# Substitutions in a minibinder designed against a PBS lyase

The target is a PBS lyase from Actinomycetes, and the chain used here may represent a single domain of it.

Target sequence: MWEGLDAVDWAALKHNYGSAEDVPVLLQRCAGPDPEDAGHAAFELLNHLFHQGGWICSAVPATLPFLVRLAARPDVLVPSRRVVLELVSRLAAEAGQAADRFLDPGWQLAWEQALPNVLALLTDPVPEIRRDAQVT

The binding site combines loops with parts of several helices and presents a mixture of aromatic, polar and charged side chains. A 90-residue minibinder meets it mainly through the binder's helices 3 and 4.

Starting binder sequence: GLEEVDRLLERSLRANPQFAPLRAVMRRNARRIYRAYRADPGDVEAYLDAWYRKNREVRAEARRAGIDDRANFDFQQRFDKRLAELIESN

The predicted pose of the binder on its target:
Amino acid sequence: MWEGLDAVDWAALKHNYGSAEDVPVLLQRCAGPDPEDAGHAAFELLNHLFHQGGWICSAVPATLPFLVRLAARPDVLVPSRRVVLELVSRLAAEAGQAADRFLDPGWQLAWEQALPNVLALLTDPVPEIRRDAQVT
Amino acid sequence: GLEEVDRLLERSLRANPQFAPLRAVMRRNARRIYRAYRADPGDVEAYLDAWYRKNREVRAEARRAGIDDRANFDFQQRFDKRLAELIESN
């Protein structure tokens, strides 16, 4: 699940609060067994990566593969998977509306690479995940 | 201008009075963002840095005031969409 996580220079990337240095820890906490902590971490990712102001930050393309892996993991708590999938959906919608200069240049390739895995969620065993994937 | 930014803020707070404690931090940052954009609309990095500062300062103030974190997120997303549209349309 975490292959490639350490290869990203997160400190050089930005999310909506500044440096994305905290993203790897937040991703790992989303996969954790404590519903309260995992839910808090998933909301932190939503809060840090998504913004309706019409831009896609540089941390987003690097984070997207891990978000889709989390949403697909049966050993991740379903509520956490749902918040992560909500984040993916909101990012895709925002990217479709953002002016090119506000769209990180890595977004399109990252989305194209993620899309097969997003589509696979349409057949996920969990009904709530299948329904949420249709919105994406 | 700045007058339109102030009017948007007051309209938003009047409609959502539970966020009134955030008035000062929101006004200060909304004006800063506007000025950053007007100084150089081509400097996307400086513009977004001003937004990141707003996000940090406003969320910190909301937490100190005891405002629910998800409620603040939803409110700020609505406000920020309108603010960005206002700034970028002028």
């Amino acid at each position: 699940m975490w292959e490639g996580l350490d290869a990203v220079d997160w400190a050089a990337l930005k999310h909506n609060y500044g440096s994305a240095e905290d993203v790897p820890v937040l991703l790992q906490r989303c996969a954790g067994p404590d519903p309260e902590d995992a839910g808090h971490a998933a909301f932190e990712l939503l809060n840090h990566l998504f913004h309706q102001g019409g831009w896609i930050c540089s941390a987003v393309p690097a984070t997207l593969p891990f978000l889709v892996r989390l949403a697909a993991r049966p050993d991740v708590l379903v509520p956490s998977r749902r918040v992560v999938l909500e984040l993916v959906s909101r990012l895709a919608a925002e990217a479709g509306q953002a002016a090119d200069r506000f769209l990180d240049p890595g977004w399109q390739l990252a989305w194209e690479q993620a899309l097969p895995n997003v589509l696979a969620l349409l057949t996920d065993p969990v009904p709530e995940i299948r329904r949420d994937a249709q919105v994406t | 201008g700045l007058e339109e930014v102030d009017r948007l803020l007051e309209r938003s707070l009047r409609a959502n009075p539970q966020f009134a404690p955030l008035r000062a931090v929101m006004r200060r940052n909304a004006r800063r963002i506007y000025r950053a954009y007007r100084a150089d609309p081509g400097d996307v990095e400086a513009y977004l840095d001003a937004w990141y500062r707003k996000n940090r300062e406003v969320r910190a103030e909301a937490r100190r005031a005891g405002i629910d974190d998800r409620a603040n997120f939803d409110f700020q997303q609505r406000f920020d969409k309108r603010l960005a549209e206002l700034i970028e349309s002028n």

All structures are computational predictions, and all outcomes come from scoring their interfaces rather than from measurement. Each round is compared with the parent sequence, meaning the best design up to that point.

## 1. V44→I

The substitution V44→I, in binder helix 3, leaves predicted binding unchanged. Valine and isoleucine both rest against target R101 and F102, so the extra carbon appears to fit without reaching a new partner. The parent sequence keeps V44.

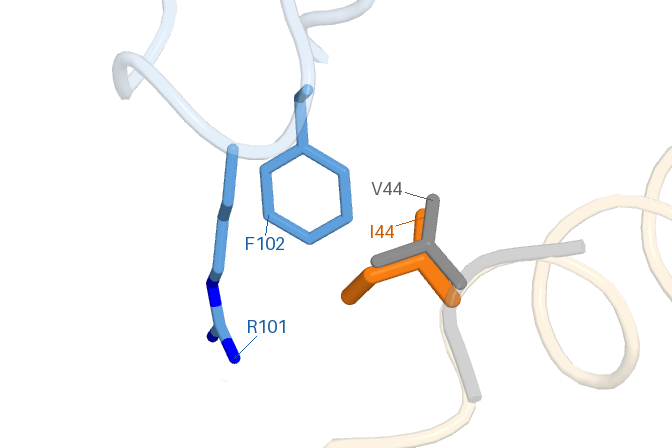
V44→I beside target R101 and F102, with the old side chain in gray, the new one in orange and target residues in blue. Only one of the repeated predictions is pictured each time, with dashes for its possible hydrogen bonds; the text counts only contacts that most of the models share.

## 2. R59→K

With R59→K in helix 3, predicted affinity falls. Like arginine, lysine lies against target Y17 and forms a salt bridge with target E44. Elsewhere, binder R70 loses both its salt bridge with target E86 and its proximity to the like-charged target R90. These contacts offer no clear explanation, though arginine's broad, flat end may suit the site better than lysine's compact amine. R59 stays.

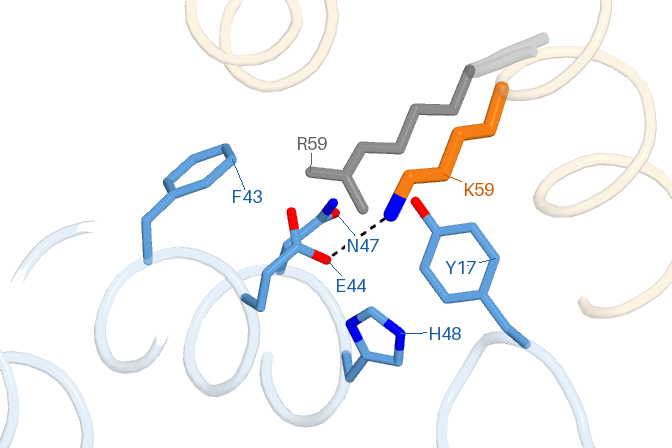
R59→K near target Y17, F43 and E44.

## 3. W51→P

Predicted binding is greatly reduced by W51→P in helix 3. Tryptophan packs against target H51 and W55, whereas proline only grazes H51. Binder Y52 also loses contact with target K14 and C57, and binder D80 stops packing against target H51. Proline probably both removes a large aromatic surface and disturbs the helix, since it cannot donate a backbone hydrogen bond. W51 is retained.

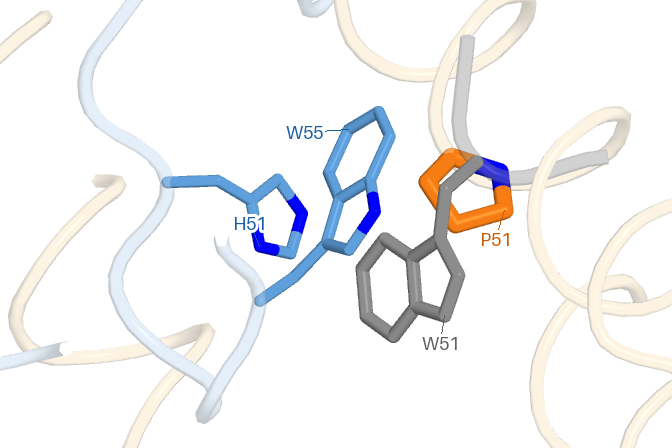
W51→P with target H51 and W55.

## 4. R59→K and E88→D

Combining R59→K in helix 3 with E88→D in helix 4 gives a design that is inferior by the score. Lysine again preserves the contacts with target Y17 and E44. The shorter aspartate no longer reaches target F102, and binder Y52 loses target C57. Because R59→K is unfavorable alone, the effect of E88→D is uncertain. Neither is kept.

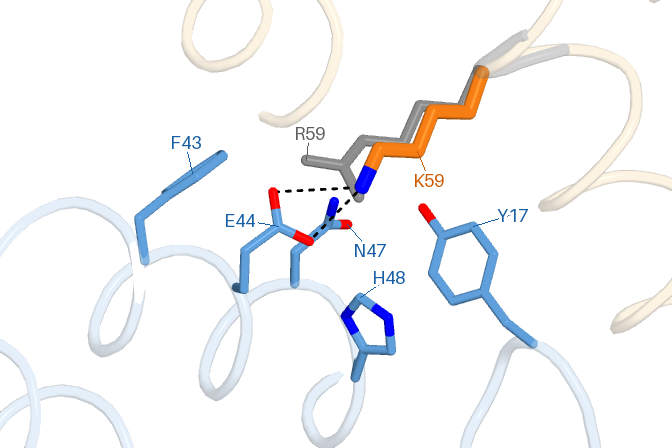
R59→K among target Y17, E44, N47 and H48.

## 5. W51→Y and R56→F

Predicted affinity falls sharply when helix 3 carries W51→Y and R56→F. Tyrosine still meets target H51 and W55, though with a smaller ring. Phenylalanine cannot reproduce arginine's hydrogen bond to the backbone of target Y17 and makes only marginal contact with that residue. Binder Y52 also loses target Y17 and C57. A looser hold on the Y17 loop is a plausible cause, but the substitutions are not tested separately. Both are discarded.

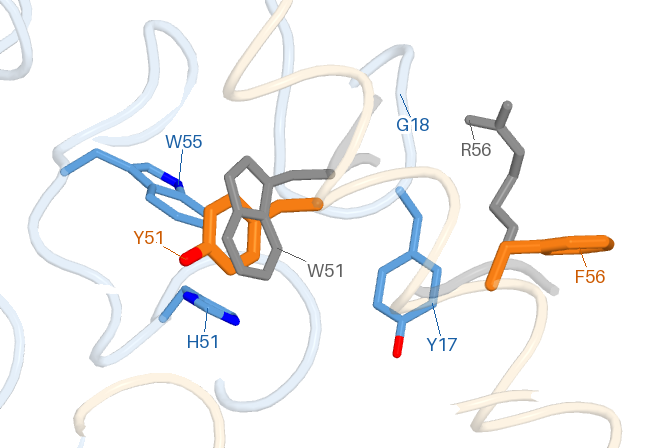
W51→Y and R56→F with target Y17, G18, H51 and W55.

## 6. R59→Y

The helix 3 substitution R59→Y is about equal to the parent sequence by the score. Tyrosine maintains the packing against target Y17 and exchanges the salt bridge with target E44 for a hydrogen bond, while binder Q77 loses contact with target H51. Alongside the lysine result, this suggests that a flat group able to donate a hydrogen bond matters more here than positive charge. The parent sequence stands.

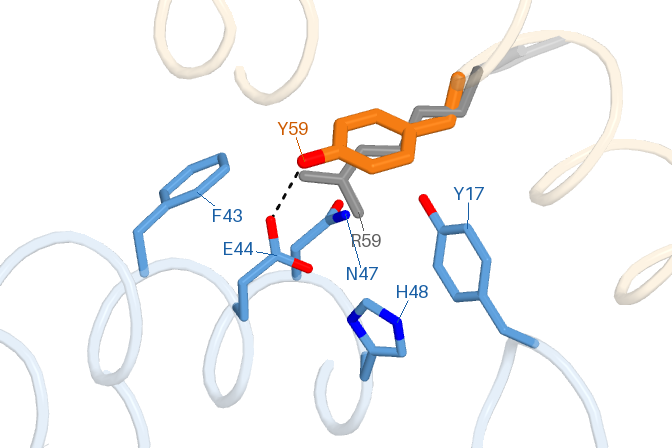
R59→Y beside target Y17, F43 and E44.

## 7. Y34→F and E88→K

Predicted binding is improved by Y34→F in helix 2 together with E88→K in helix 4. Binder position 34 has no consistent target contact before or after. Lysine at position 88 keeps the packing against target F102 and adds a hydrogen bond to the backbone of target G53, which a charged glutamate cannot donate. Binder R70 loses its salt bridge with target E86 and its proximity to target R90.

The new hydrogen bond is a plausible source of the gain, although an effect of Y34→F within the binder cannot be excluded. Both substitutions enter the parent sequence.

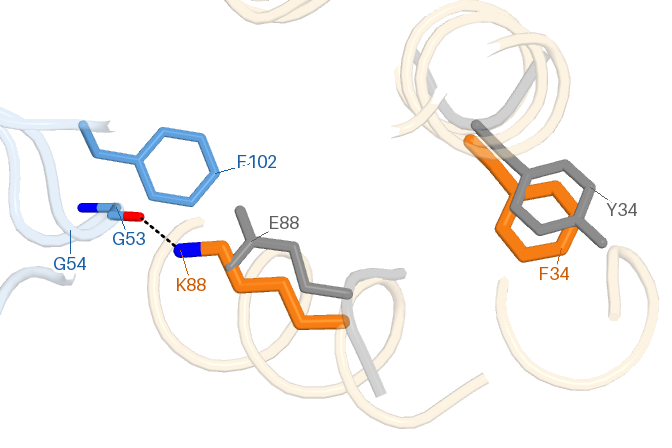
E88→K and Y34→F, shown with target G53, G54 and F102.

## 8. R59→I and D80→Q

The design with R59→I in helix 3 and D80→Q in helix 4 is far inferior by the score. Isoleucine touches target Y17 but has no polar group for target E44. Glutamine preserves aspartate's hydrogen bond and packing with target H51. Binder Y52 loses target Y17, and binder Q77 shifts its packing from target H51 to Q52. The missing E44 interaction may be responsible, though D80→Q could contribute. Neither is carried forward.

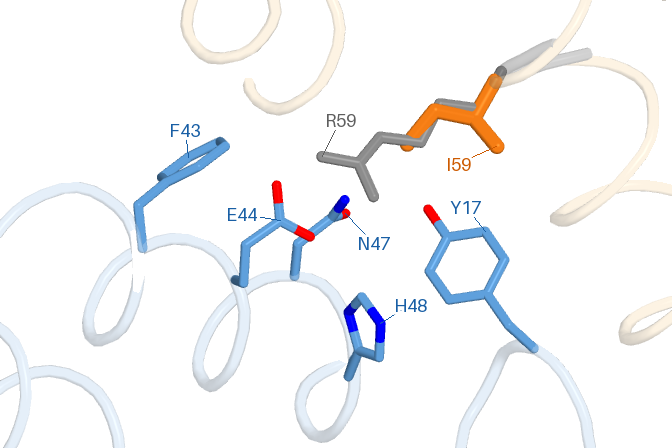
R59→I near target Y17, F43 and E44.

## 9. Y37→W and G42→V

Predicted affinity falls with Y37→W in helix 2 and G42→V in the following loop. Tryptophan trades tyrosine's hydrogen bond to target R101 for packing against target F102, and binder K88 loses its own contact with F102. Position 42 only brushes target R101 in either form. The lost hydrogen bond may matter, as may valine's tighter limits on loop geometry. The parent sequence retains Y37 and G42.

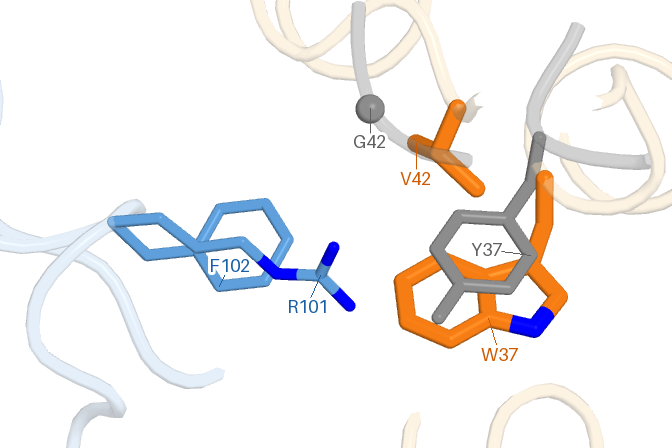
Y37→W and G42→V beside target R101 and F102.

## 10. Y52→N

Y52→N, in helix 3, strongly reduces predicted binding. Tyrosine spans target K14, N16 and Y17, while asparagine contacts only N16, adding a hydrogen bond to its backbone. Binder R70 regains its interactions with target E86 and R90, and binder Q77 gains packing against target Q52. A short polar side chain apparently cannot replace broad coverage of this target loop, and the substitution is dropped.

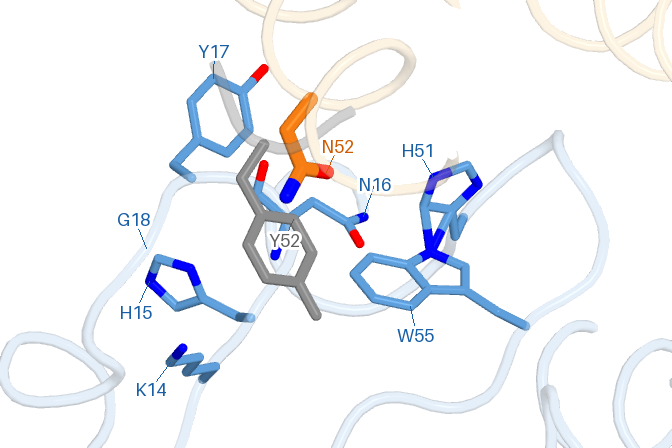
Y52→N with target K14, H15, N16 and Y17.

## 11. N55→T and K88→F

Together, N55→T in helix 3 and K88→F in helix 4 are inferior by the score. Threonine keeps the hydrogen bond to the backbone of target N16 and the packing against target Y17. Phenylalanine stays against target F102 but cannot bond to the backbone of target G53. Binder Y52 exchanges target K14 and Y17 for W55, and binder R56 loses its hydrogen bond to target Y17. Either substitution could account for the decline, and neither is adopted.

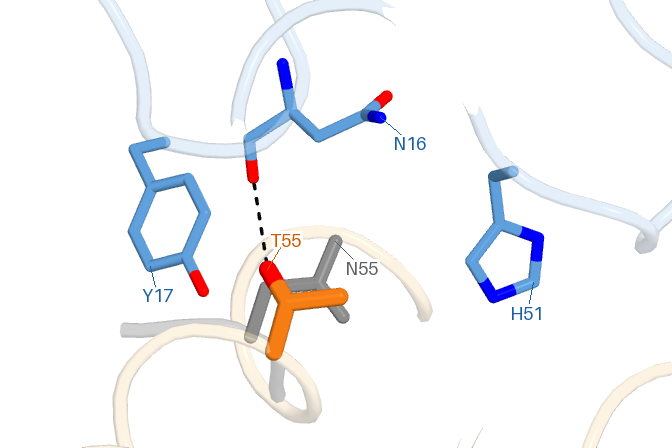
N55→T beside target N16, Y17 and H51.

## 12. L48→W and R70→D

Predicted affinity falls steeply with L48→W in helix 3 and R70→D in helix 4. Tryptophan retains target W55 and also reaches target F102, while aspartate, like arginine, lies against target F43. Binder Y52 gains target G18, and binder Q77 moves its packing from target H51 to Q52. The contacts do not explain so large a loss. Crowding by tryptophan and repulsion between aspartate and target E86 are both possible. The parent sequence is kept.

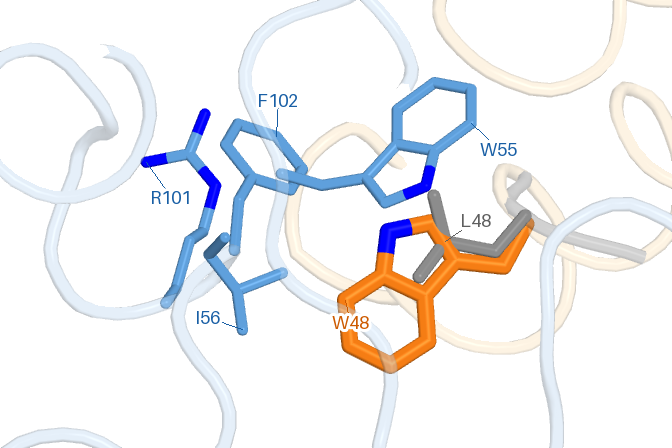
L48→W among target W55, I56, R101 and F102.

## 13. Y47→R

The single substitution Y47→R, in helix 3, is much inferior by the score. Tyrosine rests against target F102, whereas arginine finds no stable partner. Binder Y37 and the backbone of binder P41 lose their hydrogen bonds to target R101. Binder Y52 also loses target K14, while binder Q77 gains packing against target Q52. Replacing an aromatic ring with a positive charge near target R101 probably unsettles this whole patch. Y47 remains.

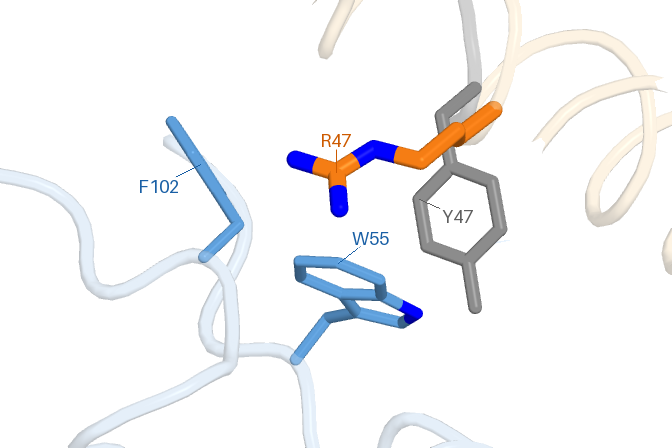
Y47→R with target W55 and F102.

## 14. R63→H and R78→D

Predicted binding is essentially unchanged by R63→H in helix 3 and R78→D in helix 4. Histidine gives up a salt bridge with target E44, and position 78 remains at the fringe of target Q52. Binder R70 recovers its salt bridge with target E86, close to target R90. Both substituted positions seem tolerant, unless their effects cancel. The pair is not carried forward.

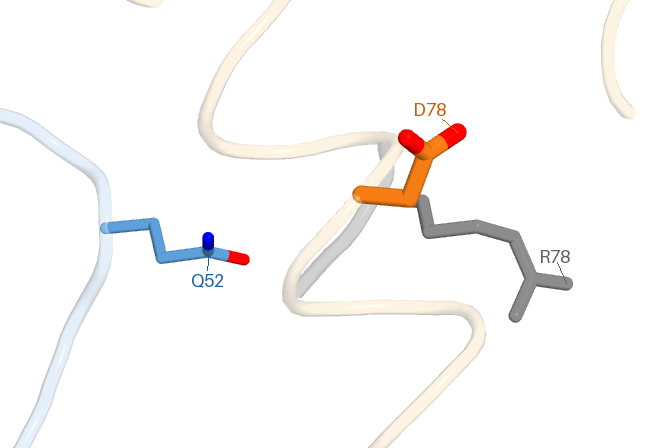
R78→D near target Q52.

## 15. F73→L and K88→R

With F73→L and K88→R, both in helix 4, predicted binding is reduced. Leucine holds target F43 and N47 but no longer reaches target L46. Arginine reproduces lysine's contacts with target G53 and F102. Binder Q77 loses its packing against target H51 and its hydrogen bond to the backbone of target Q52, while binder Y52 gains target H15. Poorer filling by leucine is a reasonable inference, although its effect is not isolated. F73 and K88 stay.

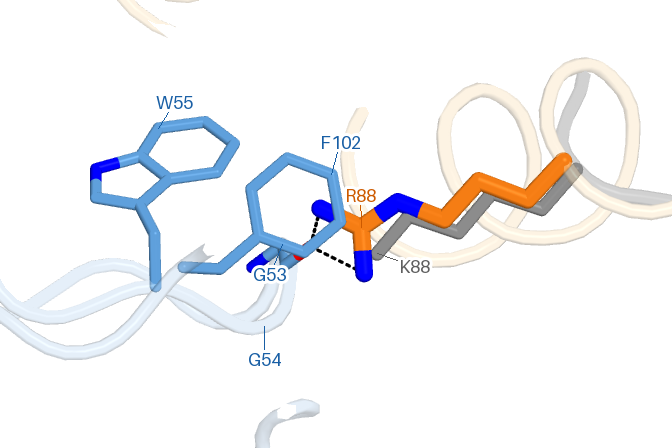
K88→R beside target G53, G54, W55 and F102.

## 16. Y52→R

Predicted affinity rises with Y52→R in helix 3. Arginine covers target K14, N16 and Y17 as tyrosine does, and adds a hydrogen bond to the backbone of target H15. Its charge lies near the positive target K14, but a new salt bridge between binder E45 and that lysine may offset the repulsion. The contrast with asparagine suggests that a backbone hydrogen bond helps here when the side chain is also long enough to span the loop. R52 joins the parent sequence.

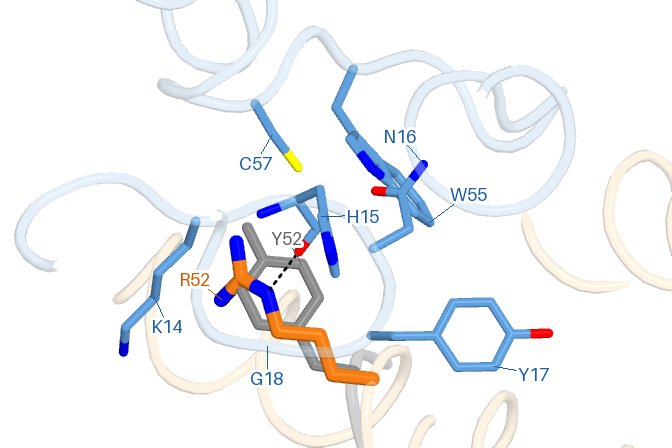
Y52→R with target K14, H15, N16 and Y17.

## 17. P41→K and R56→Y

P41→K, in the loop before helix 3, and R56→Y, within that helix, yield a design inferior by the score. Position 41 keeps its hydrogen bond to target R101, which is made through the binder's backbone. Tyrosine at position 56 loses the bond to the backbone of target Y17 and scarcely contacts that residue. The resemblance to round 5 points to R56, though both rounds include another substitution. Neither change is retained.

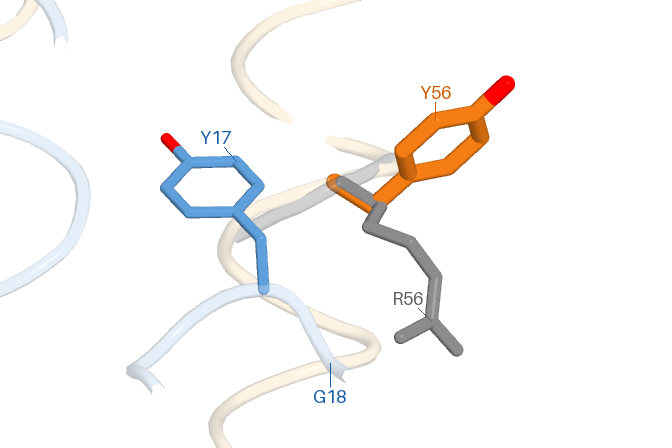
R56→Y beside target Y17 and G18.

## 18. D69→L

Predicted affinity holds level after D69→L in helix 4. Leucine removes a negative charge close to target E44 but gives up most of aspartate's contact with target F43. The two effects may cancel, or both may be small. The parent sequence keeps D69.

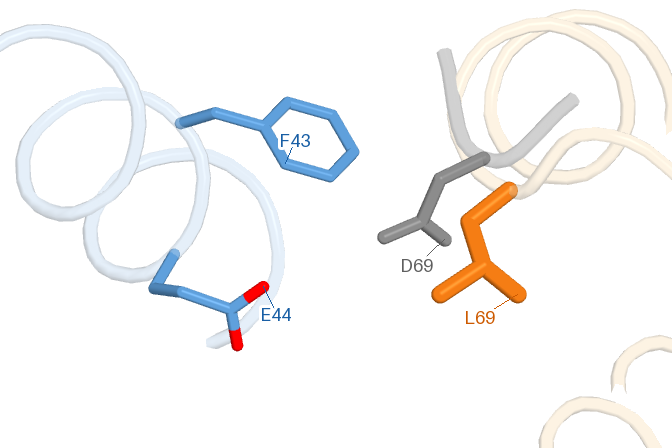
D69→L near target F43 and E44.

## The best design and what the predictions favor

The best design comes from round 16 and carries Y34→F, Y52→R and E88→K. It is far superior to the starting sequence by the score, and its interface is predicted with confidence.

Final binder sequence: GLEEVDRLLERSLRANPQFAPLRAVMRRNARRIFRAYRADPGDVEAYLDAWRRKNREVRAEARRAGIDDRANFDFQQRFDKRLAELIKSN

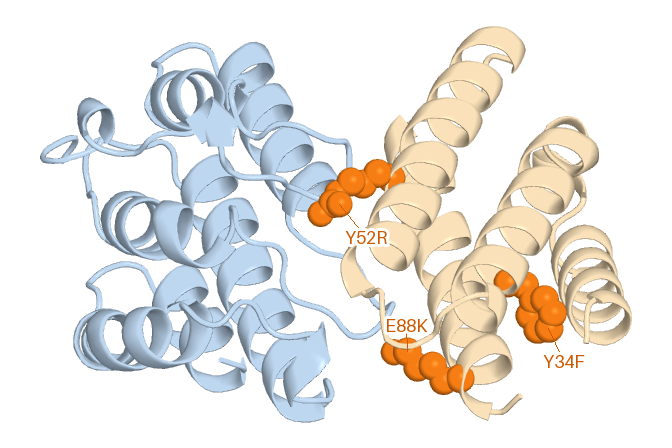
The final complex, with the target in pale blue, the binder in pale orange and the side chains that differ from the start as orange spheres.

Along the target loop from K14 to Y17, the predictions favor long side chains that combine packing with hydrogen bonds to the backbone, as binder R52 and R56 do. Binder N55 also bonds to this loop, while binder E45 and D49 pair with target K14. At binder position 59, a flat hydrogen-bond donor, arginine or tyrosine, appears to suit target Y17 and E44.

On the target's aromatic surfaces, the predictions favor aromatic partners: binder Y47 against target F102, binder W51 against target H51 and W55, and, less certainly, binder F73 against target F43 and L46. Paired substitutions also support binder Y37 for bonding to target R101, and binder K88 for reaching both target F102 and the backbone of G53.

The clearest changes to avoid in the binder are proline at 51, asparagine at 52, arginine at 47 and, to a lesser degree, lysine at 59. Aromatic residues at 56, isoleucine at 59, and L48→W with R70→D are also disfavored, though only as tested in combination. Overall, predicted binding improves in designs that add a hydrogen bond to the target's backbone while preserving the existing packing.